Researcher: The target is the molybdopterin synthase sulfur carrier subunit.

Target sequence: MIKILFFAQVRELIETDSLSLPADYATVEEVRQALCQRGARWELALEAGKLLAAVNQSLVELTHPLQDGDEVAFFPPVTGG

Starting minibinder: QNSPFSDRRIAEAFRVVVEDTIRAGRRAARSGDEAGSATLRRQARILIRILEKHAPKIEDEEIRAEFLETIELAKDYLA

Modeller: All structures and outcomes here are computed predictions, not measurements.

Researcher: Binder Ile50 rests against target Gln57 and Phe75. What does I50S do to predicted affinity?

Modeller: Reduces it sharply, and no reliable binding arrangement emerges. Small, polar serine probably cannot cover the target's aromatic ring.

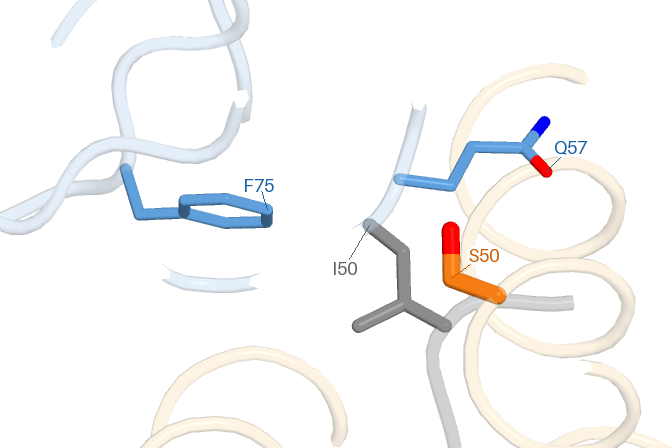
I50S beside target Gln57 and Phe75, with the old side chain gray, the new one orange and target residues blue. Only one of the repeated predictions is pictured each time, with dashes for its possible hydrogen bonds; the text goes by what most predictions agree on, which may be fewer bonds.

Researcher: Binder Arg9 grazes target Gly80, and binder Ile10 meets target Leu52. Does modelled binding drop with R9A+I10V?

Modeller: No, it holds about steady. Val10 now leans on target Val78, which Ala9 just reaches, while binder His54 leaves target Leu59. The changes may roughly cancel.

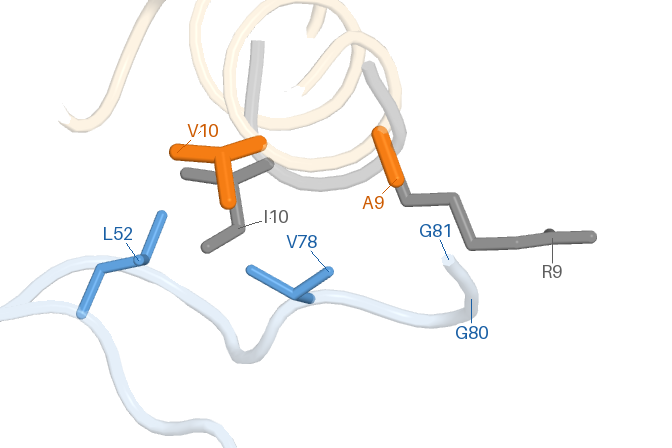
R9A+I10V with target Leu52, Val78 and Gly80.

Researcher: Binder Ala13 lies against target Val78. If the starting design acquires A13S, which way would binding move?

Modeller: Probably nowhere; the prediction stays flat. Serine keeps that contact, presumably being small enough for the same space.

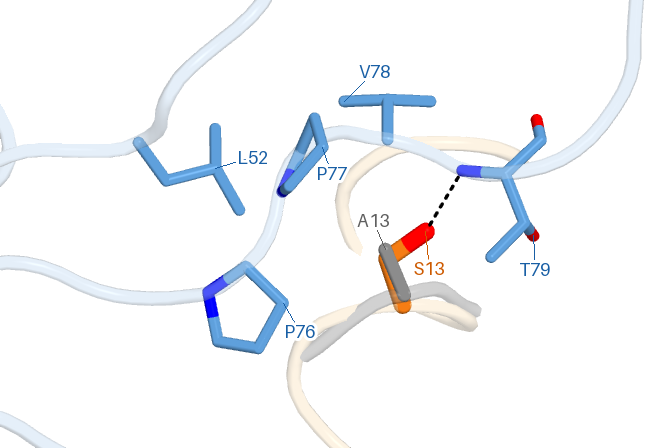
A13S with target Pro76, Pro77 and Val78.

Researcher: Binder Ala24, in the first helix, skims target Arg11 and Glu12. Should I prioritize A24L?

Modeller: No, predicted binding falls. Leucine makes no closer contact, and binder Gln43 loses its hydrogen bond to target Arg11. Hydrophobic bulk seems to disturb this charged edge.

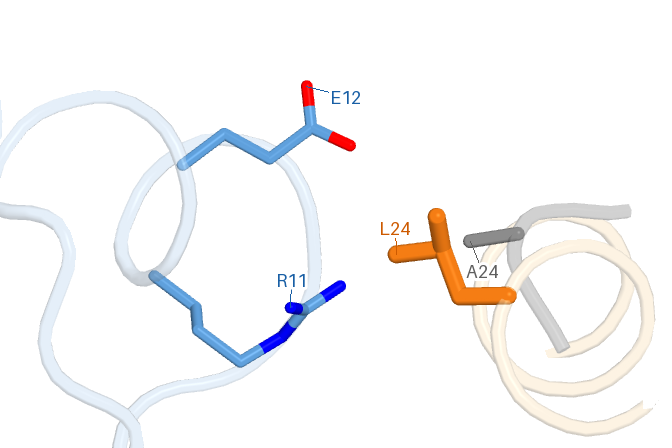
A24L with target Arg11 and Glu12.

Researcher: Binder Asp20 sits near the like-charged target Glu12. Binder Gln43 touches target Phe7 and hydrogen-bonds to the target's Arg11 and Phe6 backbone. Does D20Y+Q43V help or harm?

Modeller: It harms predicted binding severely, leaving no credible complex. Valine's side chain cannot form those bonds, which may outweigh any relief of repulsion, though the bulky tyrosine could also be responsible.

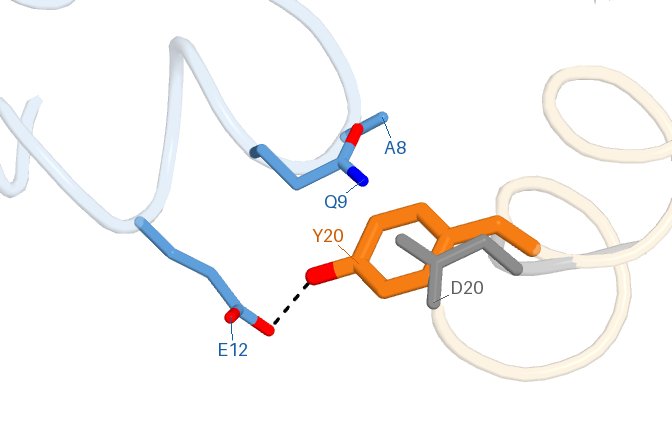
D20Y with target Ala8, Gln9 and Glu12.

Researcher: Binder Val17 nestles among target Ala8, Phe75 and Pro76. How would you classify V17F+D20N, which also removes the charge near target Glu12?

Modeller: Strongly affinity-reducing in the prediction, with the binder's placement uncertain. Phenylalanine may overfill the site, but this candidate doesn't separate the edits.

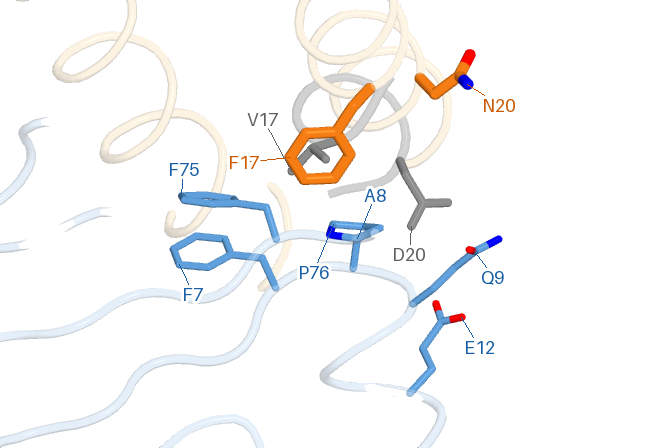
V17F+D20N with target Ala8, Glu12, Phe75 and Pro76.

Researcher: Binder Val17 and Ile50 both touch target Phe75. What does V17I+I50A do to affinity?

Modeller: It is predicted to reduce it greatly, and no dependable complex forms. Alanine probably removes too much hydrophobic surface, echoing serine at position 50, although isoleucine might also crowd position 17.

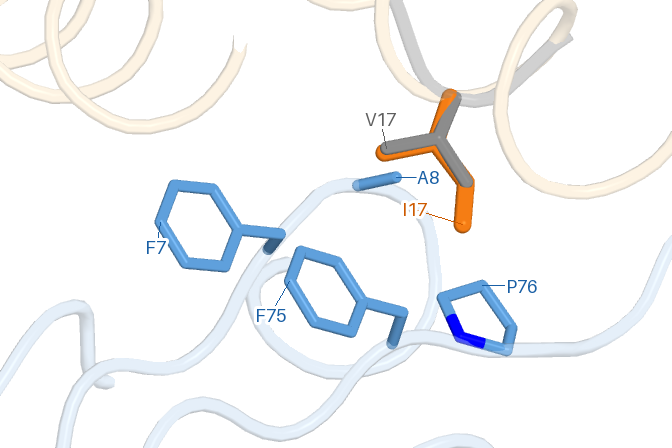
V17I with target Phe7, Ala8, Phe75 and Pro76.

Researcher: Binder Asn2, in the opening loop, has no stable target contact. Does binding drop with N2L?

Modeller: No, predicted binding climbs, making this the best design so far. Leu2 settles against target Leu59 and forms a backbone-to-backbone hydrogen bond with target Glu61, while binder Phe5 reaches target Lys50. The paired leucines plausibly help seat the loop.

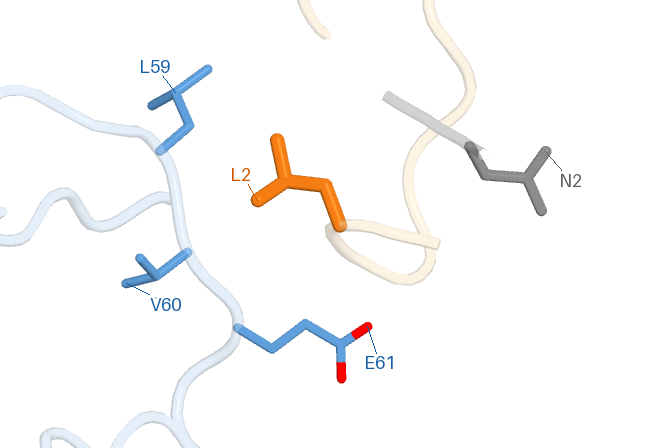
N2L, with the old binder overlaid on the new pose, beside target Leu59, Val60 and Glu61.

Researcher: With N2L carried forward, binder Arg9 lies against target Val78. Which way would R9V move binding?

Modeller: The prediction stays about level. Valine keeps that contact, suggesting it needs no charge. Binder Leu2 loses its backbone bond to target Glu61 at no evident cost.

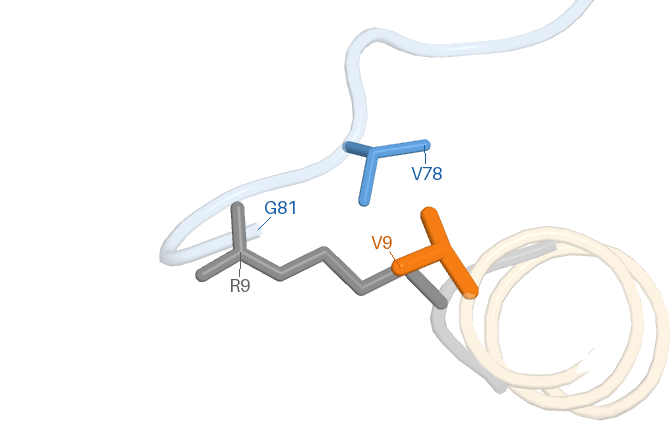
R9V with target Val78 and Gly81.

Researcher: In the best design so far, Leu2 engages target Leu59 and Glu61. Should I prioritize L2V?

Modeller: No, expected binding falls. Val2 has no lasting contact, binder Phe5 shifts from target Lys50 and Leu52 to Leu59, and binder Arg9 nears the like-charged target Lys50. Valine may be too short to hold the loop as leucine does.

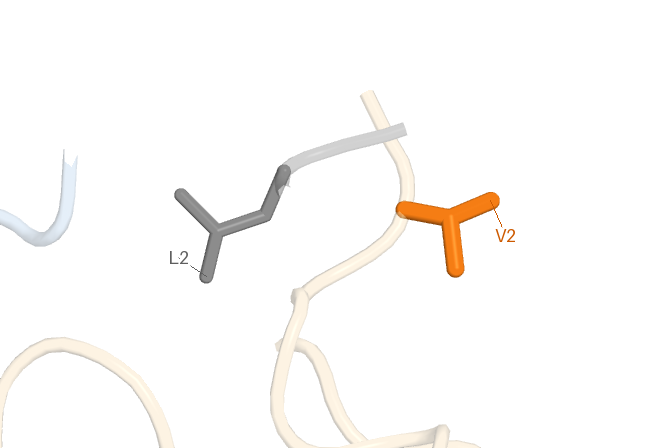
L2V, with the old binder overlaid on the new pose and no target residue close enough to draw.

Researcher: Binder Leu47, in the second helix, presses against target Phe7 and Phe75. Tell me plainly whether L47F helps or harms.

Modeller: It harms modelled binding badly, and no convincing docking remains. The target's rings probably leave too little room for a rigid phenylalanine.

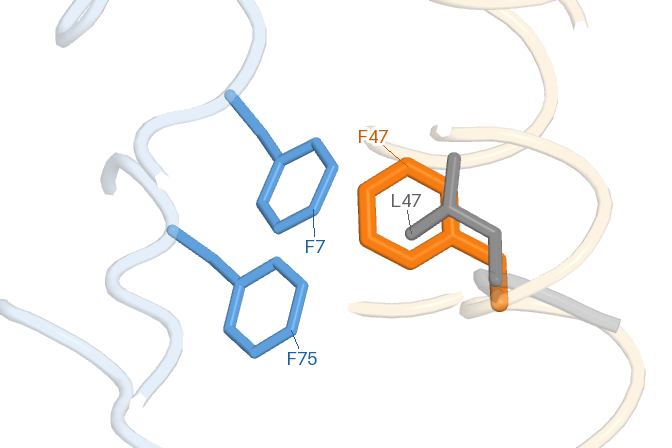
L47F with target Phe7 and Phe75.

Researcher: Classify L2N+T70L. It replaces the binder leucine beside target Leu59 and Glu61, and a third-helix threonine without any regular target contact.

Modeller: Neutral, as predicted, so Leu2 and Thr70 stay. Asn2 only brushes target Leu59, Val60 and Glu61, and Leu70 finds no partner. Binder Lys53 gains contact with target Gln57, and binder Arg9 nears target Lys50. The contacts don't explain why undoing N2L costs so little here.

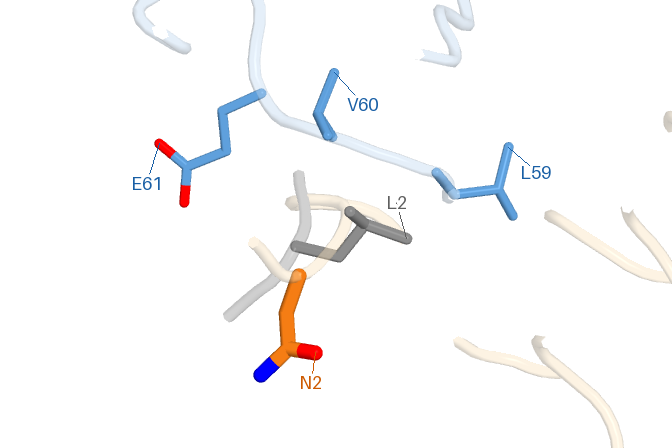
L2N with target Leu59, Val60 and Glu61.

Researcher: Binder Ala13 touches target Val78, while binder Ile50 now meets target Gln57, Leu59 and Phe75. What does A13S+I50V do to affinity?

Modeller: Raises it in the prediction, and this candidate becomes the best design so far. Ser13 rests on target Pro77, and both it and binder Arg9 hydrogen-bond to the target's Val78 backbone. Binder Phe5 and Val16 gain contacts with target Pro77 and Val78, respectively. Val50 keeps target Gln57 and Leu59 but releases Phe75, and binder Leu2 loses its backbone bond.

A13S alone is neutral in the starting design, so the smaller valine may let serine settle against this target loop. Neither edit can take sole credit.

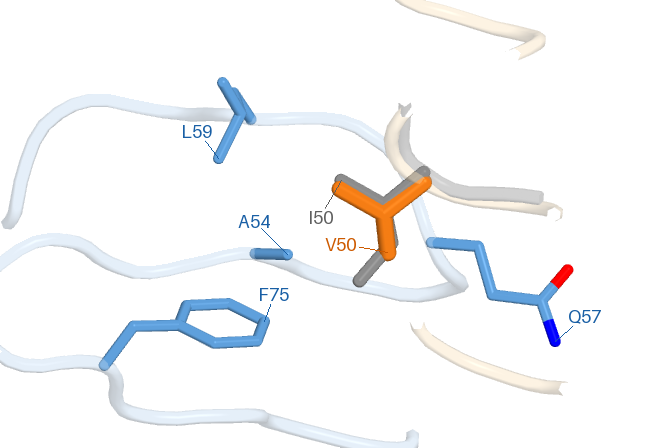
I50V with target Ala54, Gln57, Leu59 and Phe75.

Researcher: In that design, binder Ser3 lightly touches target Leu52 and Glu61, and binder Arg9 bonds to target Val78. Does binding drop with S3L+R9M?

Modeller: No, computed binding holds steady. Leu3 makes no persistent contact, and Met9 merely grazes target Val78, so arginine's hydrogen bond appears dispensable.

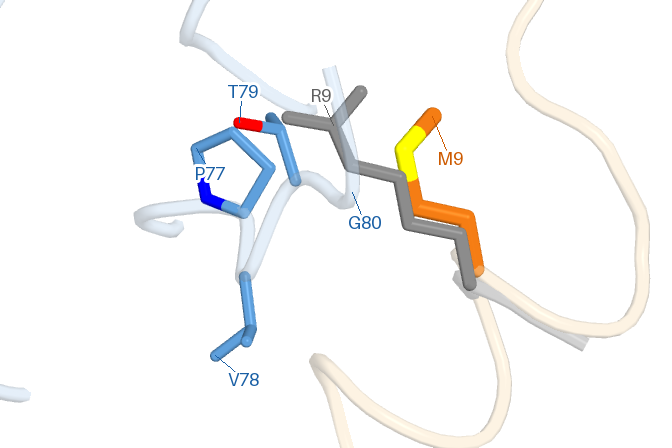
R9M with target Pro77, Val78, Thr79 and Gly80.

Researcher: Binder Ser13 contacts target Pro77 and the Val78 backbone. If the best design so far acquires S13E, where would binding go?

Modeller: Downward, the prediction suggests. Glu13 touches target Leu52, Pro77 and Val78, but the hydrogen bonds from binder positions 9 and 13 vanish, and binder Phe5 leaves target Leu51 and Pro77. A longer, charged side chain probably fits this nonpolar spot poorly.

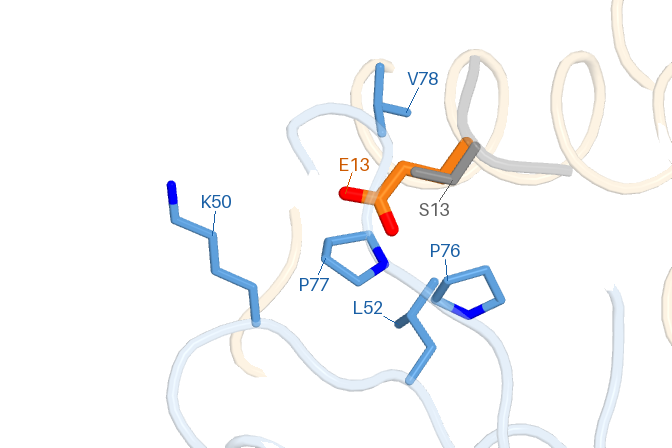
S13E with target Leu52, Pro77 and Val78.

Researcher: Binder Leu2 now just reaches target Glu61, while binder Lys53 lies along target Gln57 and hydrogen-bonds to the target's Asn56 backbone. Should I prioritize L2H+K53H?

Modeller: No, predicted binding falls steeply. His2 has no stable contact, His53 touches target Ser58 instead, and binder Phe5 trades target Leu51, Leu52 and Pro77 for Leu59. Histidine may lack lysine's reach, but the loop edit could matter too.

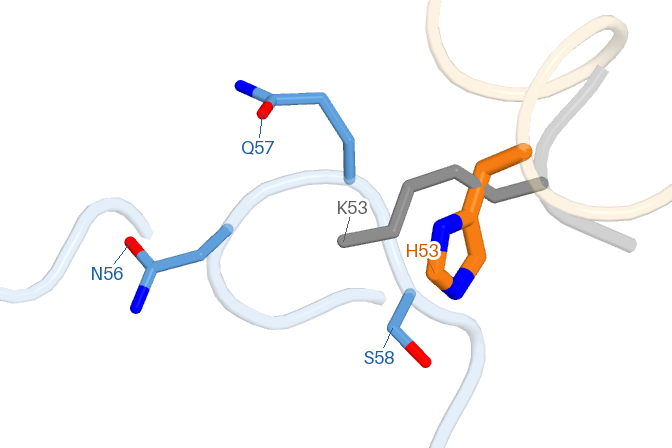
K53H with target Asn56, Gln57 and Ser58.

Researcher: Which design is best overall?

Modeller: The one carrying N2L+A13S+I50V. It is predicted to bind far better than the start, with a confidently modelled interface.

Final sequence: QLSPFSDRRIAESFRVVVEDTIRAGRRAARSGDEAGSATLRRQARILIRVLEKHAPKIEDEEIRAEFLETIELAKDYLA

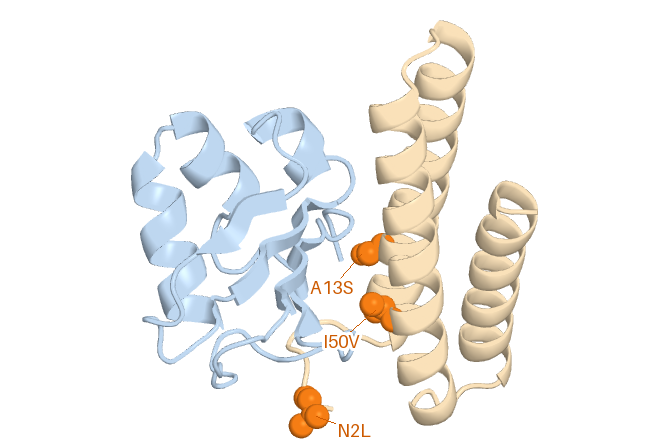
The final complex, with the target pale blue, the binder pale orange and side chains that differ from the start as orange spheres.

Researcher: What does this target want from a binder?

Modeller: The predictions favor medium-sized aliphatic side chains at the center: binder Val17 and Leu47 around target Phe75, and binder Val50 against target Gln57 and Leu59. Around these, they favor a small residue at binder position 13, where serine can bond to the target's Val78 backbone, and keeping binder Gln43 and Lys53, which also reach the target's backbone. Leucine is favored at binder position 2, although its contacts vary, while position 9 tolerates several side chains.

They argue against phenylalanine at binder position 47, serine at 50, glutamate at 13, leucine at 24 and valine at 2. Enlarging Val17, shrinking position 50 to alanine, or replacing Asp20, Gln43 or Lys53 in the binder also looks risky, though that evidence comes only from paired edits.